Mutating a nanobody against an Arenimonas SleB domain protein

The surface that the nanobody covers on its target, a cell wall hydrolase SleB domain-containing protein from Arenimonas, consists mostly of loops, with a few residues from strands and helices. It combines aromatic and leucine side chains with glutamines, lysines and arginines.

Target sequence: MIDLPPAEVRCLEAAIHHEAKGESLAGKLMVGNVVLNRAAAPQYPKSVCAVVKQRKQFSWYKGNDAVLDAPVSRETKVAARKAMAAKRDNVLFFHATYVAPKWSQRLKPRFTIGNHIFYALNH

Starting nanobody (VHH): QVQLQESGGGLVQAGGSLRLSCAASGRTFSISDVGWFRQAPGTEREFVAAIDWRSGSTYYADSVKGRFTISIDKAKNTVYLQMNSLKPEDTAVYYCAAIDEDAPPGFFGYWGQGTQVTVSS

A model of the two together, with the target as the first chain:
Amino acid sequence: MIDLPPAEVRCLEAAIHHEAKGESLAGKLMVGNVVLNRAAAPQYPKSVCAVVKQRKQFSWYKGNDAVLDAPVSRETKVAARKAMAAKRDNVLFFHATYVAPKWSQRLKPRFTIGNHIFYALNH
Amino acid sequence: QVQLQESGGGLVQAGGSLRLSCAASGRTFSISDVGWFRQAPGTEREFVAAIDWRSGSTYYADSVKGRFTISIDKAKNTVYLQMNSLKPEDTAVYYCAAIDEDAPPGFFGYWGQGTQVTVSS
Repeated sequence: MIDLPPAEVRCLEAAIHHEAKGESLAGKLMVGNVVLNRAAAPQYPKSVCAVVKQRKQFSWYKGNDAVLDAPVSRETKVAARKAMAAKRDNVLFFHATYVAPKWSQRLKPRFTIGNHIFYALNH
Repeated sequence: QVQLQESGGGLVQAGGSLRLSCAASGRTFSISDVGWFRQAPGTEREFVAAIDWRSGSTYYADSVKGRFTISIDKAKNTVYLQMNSLKPEDTAVYYCAAIDEDAPPGFFGYWGQGTQVTVSS
């Protein structure tokens, strides 16, 4: 459903790899949904790479783009393709189950998958 | 609780320069980041540049790196976008936007009304 340039696909894959490496396919897919939904939302930078590079968003990104080109697992590539192809859930945010960010207190959890809790804007 | 007002837009020749201003008012102490987005007719809104209110750290879209500079005057609660070497493809409505420190990650939740920039060839 979404057709991305190769560099944008690599940014999506990097985000899934670093945020959901040990997670199930469903968990990886949902992280992919968050990234793609942010890139489509008016409150975020338009491109996938710009979303991934947003300051303070992803601790594994330190301003060096080499990490975005590093190899990722086949399962991560499959999850990225499925996230691009399928109708996406409207999730925009997530955090690890073992943290309690202040911003999450005002939102209702939509899903918990593996070690992540996912949220949409209020519906 | 935060209001943003853009100014400084206008018509400029290709190769020229323009400086946009974004004046913040209201509960400005709660701002974490201020940025600029732009939207040309028939296109989706795109990110241009942003600055961390506290640290002054900046980040830019690849399309404007080296040509645009974002800066802040905290005493005036104002963020500037200096736009140099302007091209016709920079023609757009430019929006100032801000992230509240308690907002979800990366979420620009406050928006101005926009200011038109037109770059003639």

Initially, the binder's CDR3 loop lies against the target's Gln43, Tyr44, Phe93 and Trp103, while CDR2 faces target Arg55 and Lys56, and the framework meets the target loop from Pro42 to Lys46. All structures and outcomes here are computed predictions, not laboratory measurements.

1. As I read the prediction, F108R is a large loss for binding. The binder's Phe108 rests against target Gln43, and their backbones share a hydrogen bond. With arginine, no reliable complex is modelled, which suggests that the ring helps hold this backbone in place.

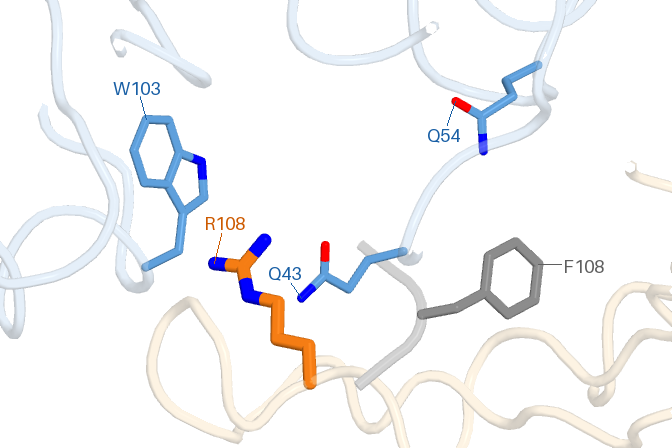
F108R laid onto the earlier design's pose, with the old side chain gray, the new one orange, and target Gln43, Gln54 and Trp103 blue. In every panel, a dashed line is a polar contact in that particular model; the description keeps to bonds found in a majority of the models.

2. After G106S, the binder is expected to bind more loosely. The backbone of its Gly106 hydrogen-bonds to target Gln54 and Gln57, whereas the serine variant has no dependable placement. Even a small side chain may crowd this site or disfavor the loop's shape.

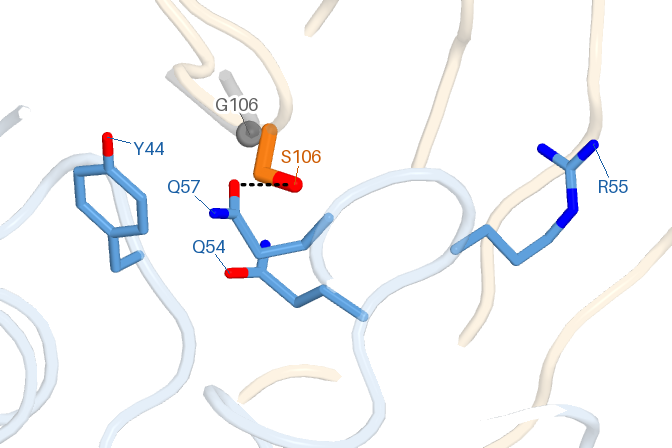
G106S beside target Tyr44, Gln54, Arg55 and Gln57.

3. The D102Q+F108S variant is predicted to show far weaker binding than the best design so far. The binder's Asp102 had a salt bridge to target Lys102 and a backbone hydrogen bond to target Arg106. The new contacts are uncertain, and losing the Phe108 ring could matter as well as losing the charge.

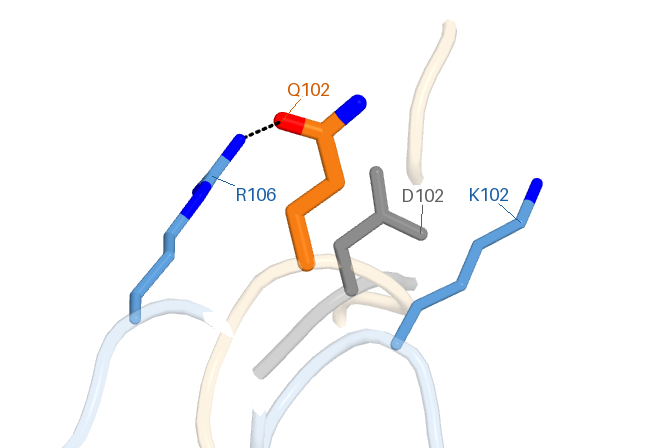
D102Q with target Lys102 and Arg106.

4. D52K+G106E leaves the nanobody a much weaker predicted binder, with no trustworthy pose. Lysine replaces the binder's Asp52, which paired with target Arg55 and Lys56, while glutamate adds bulk at Gly106. Charge repulsion and crowding are both plausible causes.

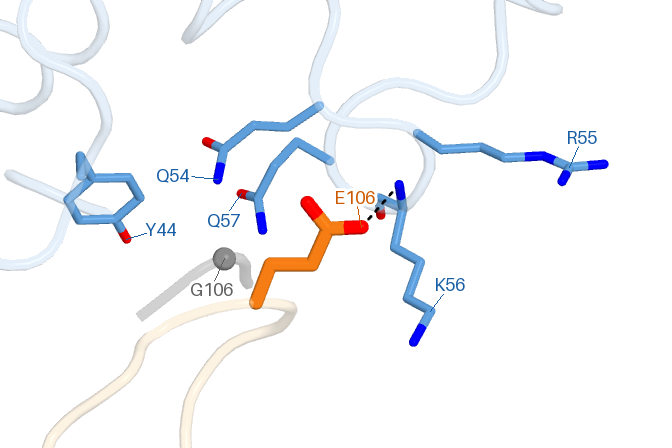
G106E among target Tyr44, Gln54, Arg55, Lys56 and Gln57.

5. Y59T+F108N amounts to a large predicted loss for binding. The binder gives up the rings that lay against target Arg55 and Gln43, and its position becomes uncertain. Variant 1 casts suspicion on F108N, although Y59T may contribute.

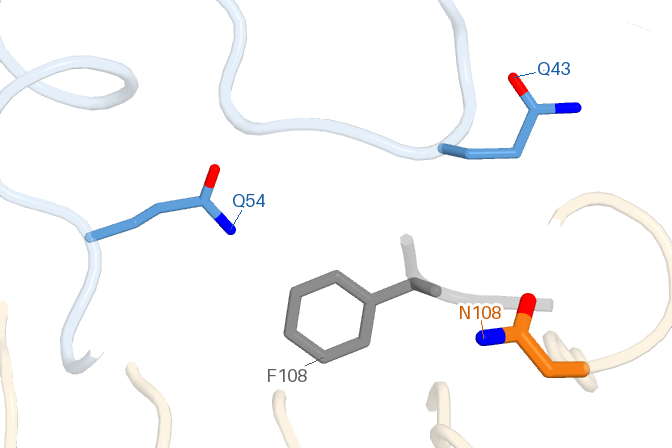
F108N laid onto the earlier design's pose, near target Gln43 and Gln54.

6. After S55N+Y59H, the binder is expected to bind about as before, so the starting design stays. Its His59 lies against target Arg55 as tyrosine did, and its residue 55 still only grazes that arginine. The binder's Asp33 gains salt bridges to target Arg55 and Lys56, without evident benefit.

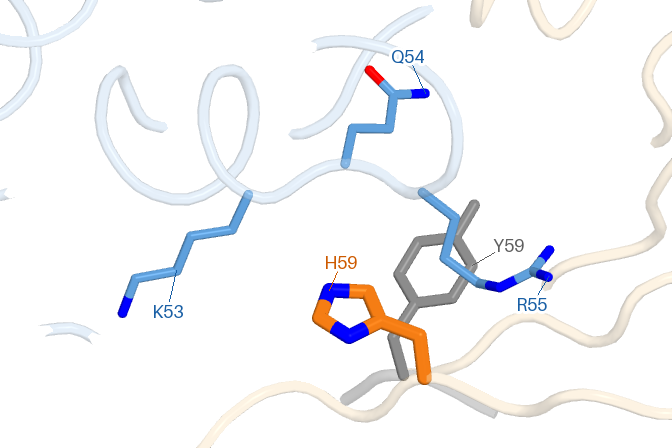
Y59H near target Lys53, Gln54 and Arg55.

7. The D102Y+P105T variant is modelled as binding far more weakly than the best design so far, and cannot be placed reliably. The binder's Pro105 had rested on target Trp103 and made a backbone hydrogen bond to target Tyr44. Threonine may loosen the loop, while D102Y removes the charge that paired with target Lys102.

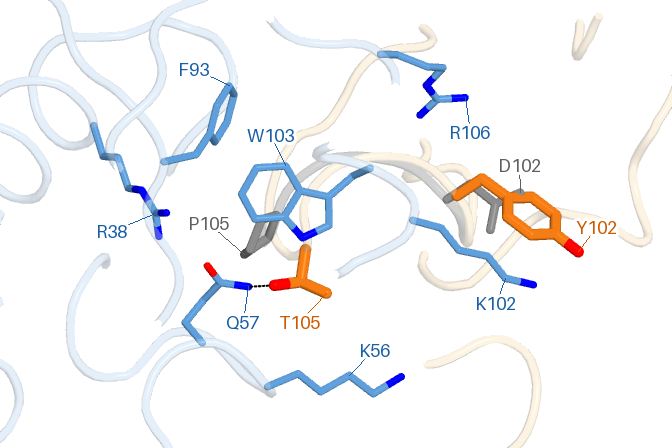
D102Y+P105T with nearby target residues, including Phe93, Lys102, Trp103 and Arg106.

8. Y59D leaves the nanobody a stronger predicted binder and is carried forward. Its Asp59 still lies against target Arg55, and its Asp33 gains salt bridges to target Arg55 and Lys56. An acid suits this basic loop, but the same bridges appear in variant 6, so the contacts do not fully explain the gain.

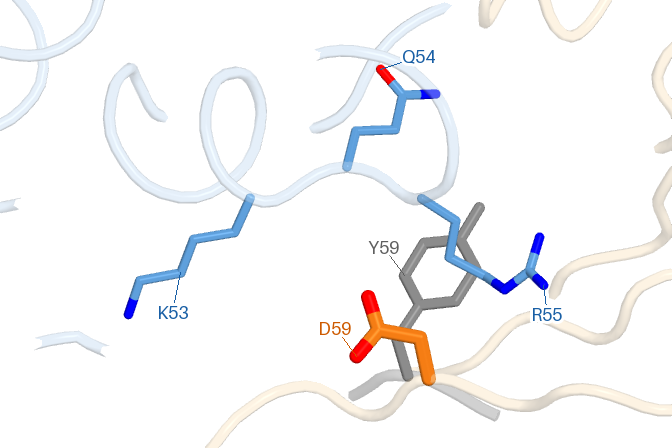
Y59D near target Lys53, Gln54 and Arg55.

9. I read D59S as making little difference to predicted binding, and the binder keeps Asp59. Serine preserves the contact with target Arg55. The advantage over tyrosine may therefore come from a small polar side chain more than from negative charge.

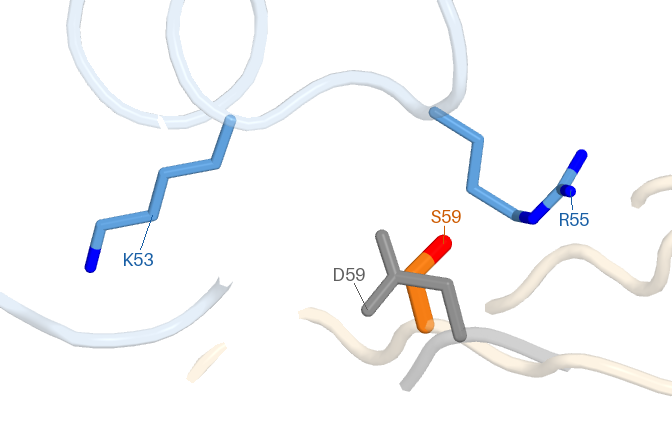
D59S beside target Lys53 and Arg55.

10. After A103R, the binder is predicted to bind more loosely. Both side chains only brush target Trp103, but the binder's neighboring Asp102 no longer packs against target Lys102. Added positive charge may be unwelcome near that lysine.

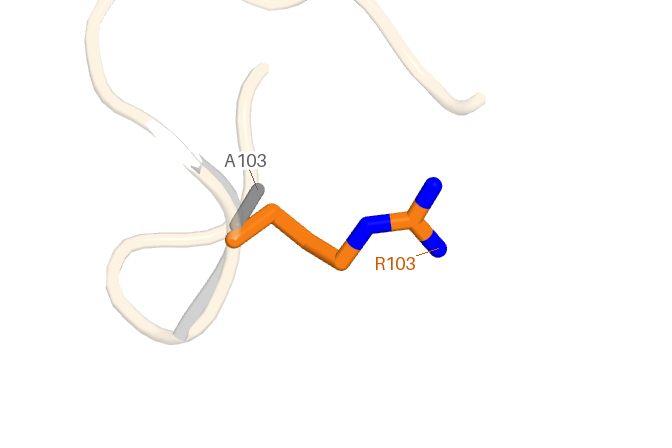
A103R, with no target residue close enough to be drawn.

11. The F107T variant is expected to show far weaker binding than the best design so far. The binder's Phe107 nestles among target Gln43, Tyr44, Phe93 and Leu121. Threonine yields no convincing complex, probably because it is too small and polar to fill this largely hydrophobic site.

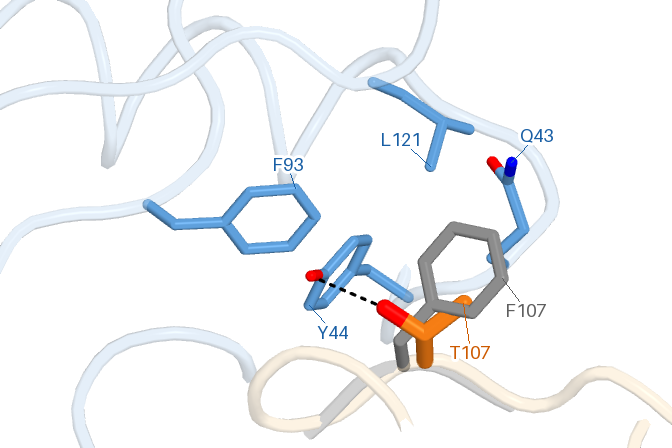
F107T among target Gln43, Tyr44, Phe93 and Leu121.

12. P104G+F108Y makes the nanobody a stronger binder in the prediction, and both mutations are kept. Its Tyr108 retains the packing and backbone hydrogen bond with target Gln43, consistent with a need for an aromatic ring. Its Gly104 only skims target Phe93 and Trp103, where proline had packed, and its Asp59 loses its packing against target Arg55. These contacts do not explain the gain, and neither mutation can take sole credit.

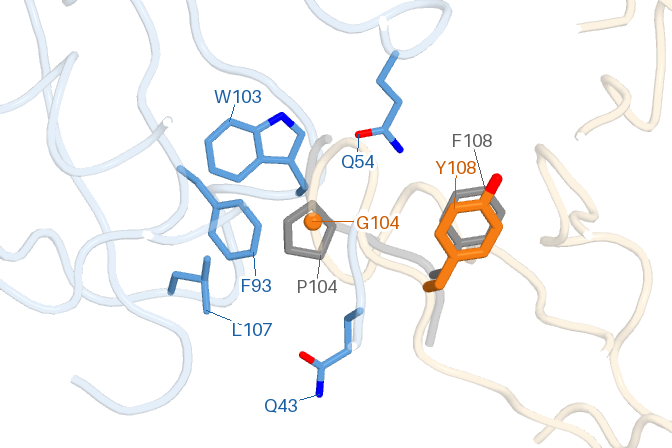
P104G+F108Y with target Gln43, Gln54, Phe93, Trp103 and Leu107.

13. On my reading, D33R+G104N is a large loss for computed binding, and the pose becomes doubtful. Arginine replaces the binder's Asp33, which bridged to target Arg55 and Lys56, so repulsion is likely. Asparagine at the lightly engaged binder position 104 may also disturb CDR3.

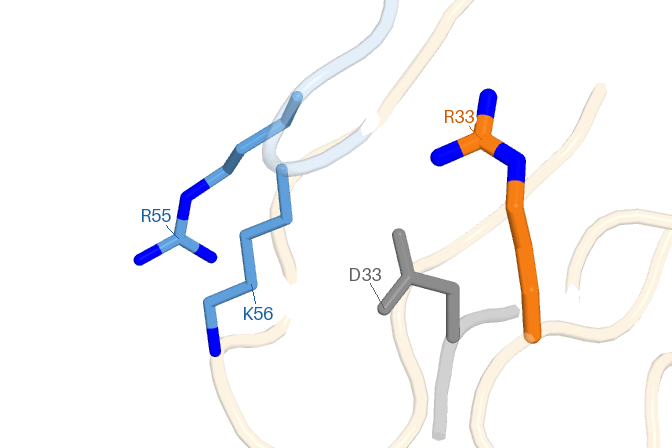
D33R with target Arg55 and Lys56.

14. After S57R+D102Y, the binder is predicted to bind much as before, and neither mutation is kept. Its residue 57 loses a hydrogen bond to target Arg55, while its Tyr102 lies against target Lys102 without the former salt bridge. Binder Asp59 regains contact with target Arg55, and binder Phe47 stops packing against target Pro45. Tolerance of Tyr102 here points toward P105T as the trouble in variant 7.

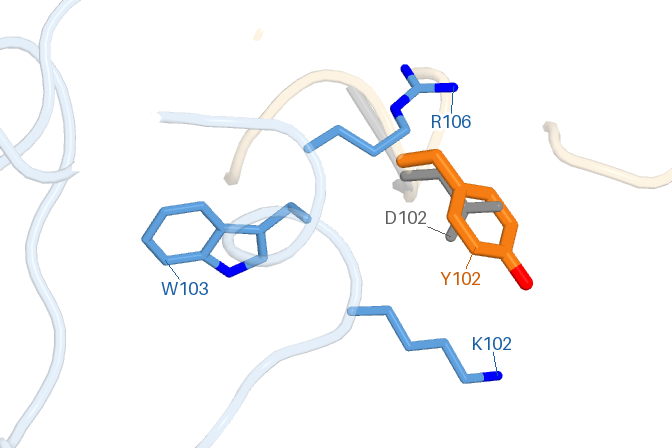
D102Y near target Lys102, Trp103 and Arg106.

15. The S32Q+S55D variant is expected to bind more strongly than the best design so far, and replaces it. The binder's Ser32 had grazed target Lys56, but neither new residue makes a lasting contact. Binder Asp52 and Asp102 lose salt bridges to target Arg55 and Lys102, respectively, and binder Phe47 loses its packing against target Pro45. Extra negative charge near the basic loop might help, but the contacts leave the gain unexplained.

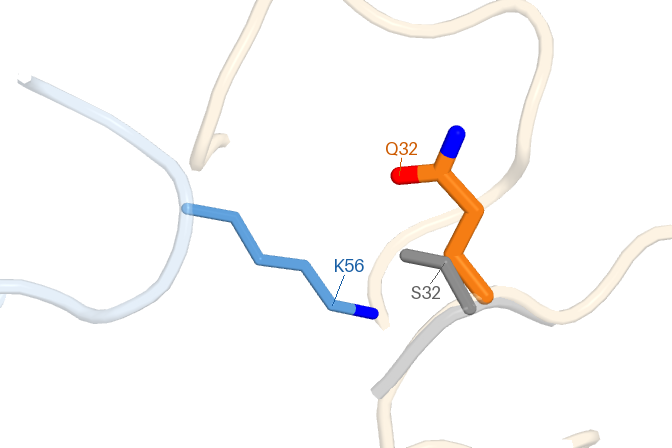
S32Q with target Lys56.

16. G106P+F107L leaves the nanobody a far weaker predicted binder, with no reliable placement. Proline constrains the binder backbone that hydrogen-bonded to target Gln54, and leucine removes the ring seated among target Gln43, Tyr44, Leu92, Phe93 and Leu121. Given variants 2 and 11, either could be responsible.

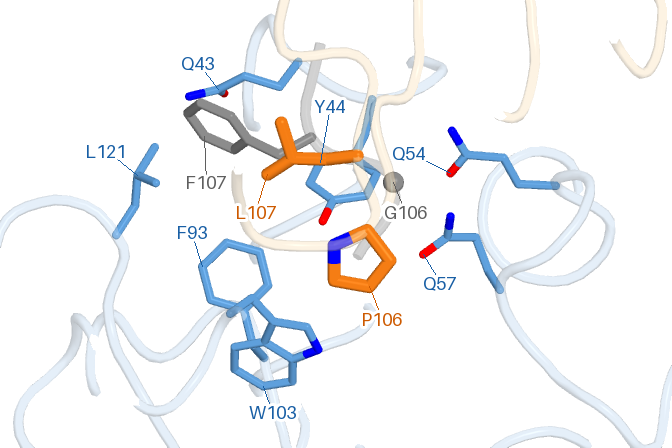
G106P+F107L among target residues including Tyr44, Gln54, Phe93 and Leu121.

17. D102A+P105A comes out as a large predicted loss for binding. The binder's residue 102 trades a salt bridge with target Arg106 for a glancing contact with target Trp103. Its Ala105 keeps the backbone hydrogen bond to target Tyr44 and the packing against Trp103, but no longer reaches target Phe93. The lost charge, packing and proline rigidity may all contribute.

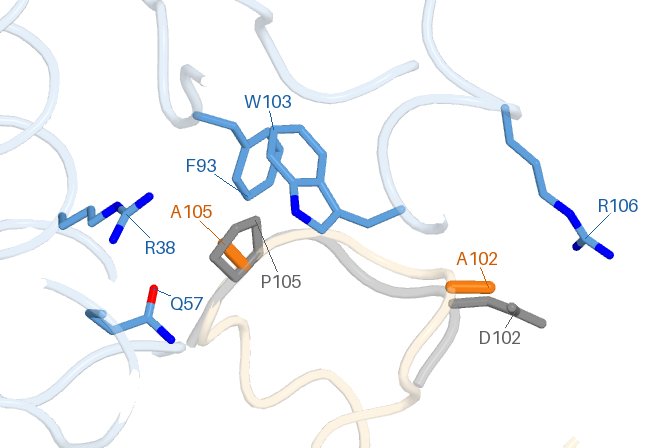
D102A+P105A with target Arg38, Gln57, Phe93, Trp103 and Arg106.

18. After D52G+D55E, the binder is expected to bind more tightly, and both mutations are kept. Its residue 52 gives up packing and a salt bridge with target Lys56, while its Glu55 bridges to both target Arg55 and Lys56, where aspartate made no stable contact. The longer acid seems to take over the pairing, perhaps with room made by glycine.

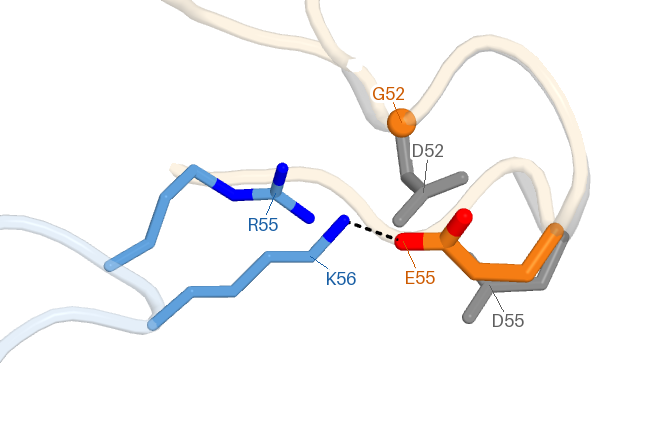
D52G+D55E beside target Arg55 and Lys56.

Variant 18 is the best design overall, differing from the start by S32Q+D52G+S55E+Y59D+P104G+F108Y. Its interface is modelled with confidence, and its predicted binding is far better than that of the starting nanobody.

Final sequence: QVQLQESGGGLVQAGGSLRLSCAASGRTFSIQDVGWFRQAPGTEREFVAAIGWREGSTDYADSVKGRFTISIDKAKNTVYLQMNSLKPEDTAVYYCAAIDEDAGPGFYGYWGQGTQVTVSS

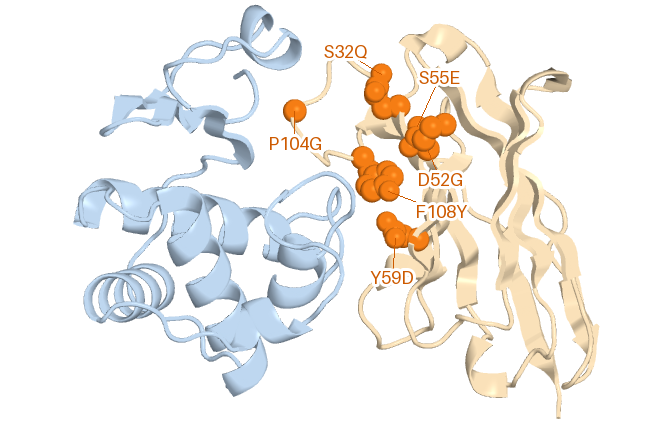
The whole final complex, with the target pale blue, the binder pale orange, and side chains that differ from the start as orange spheres.

Against this target, the predictions favor a CDR3 anchored by Phe107 among target Gln43, Tyr44, Leu92, Phe93 and Leu121. Beside it they favor an aromatic residue at binder position 108 against target Gln43, and glycine at 106, whose backbone meets target Gln54 and Gln57. The binder's Pro105, against target Phe93 and Trp103, also appears worth keeping, although it is never mutated alone. Binder positions 102 and 104 tolerate some change, and the framework contacts remain untested.

Opposite target Arg55 and Lys56, the predictions favor acids that can reach both, as the binder's Asp33 and Glu55 do, along with a small polar residue at 59. They disfavor removing the binder's rings at 107 or 108, adding a side chain at 106, placing arginine at 103 and, on the evidence of paired mutations only, putting positive charge at 33 or 52.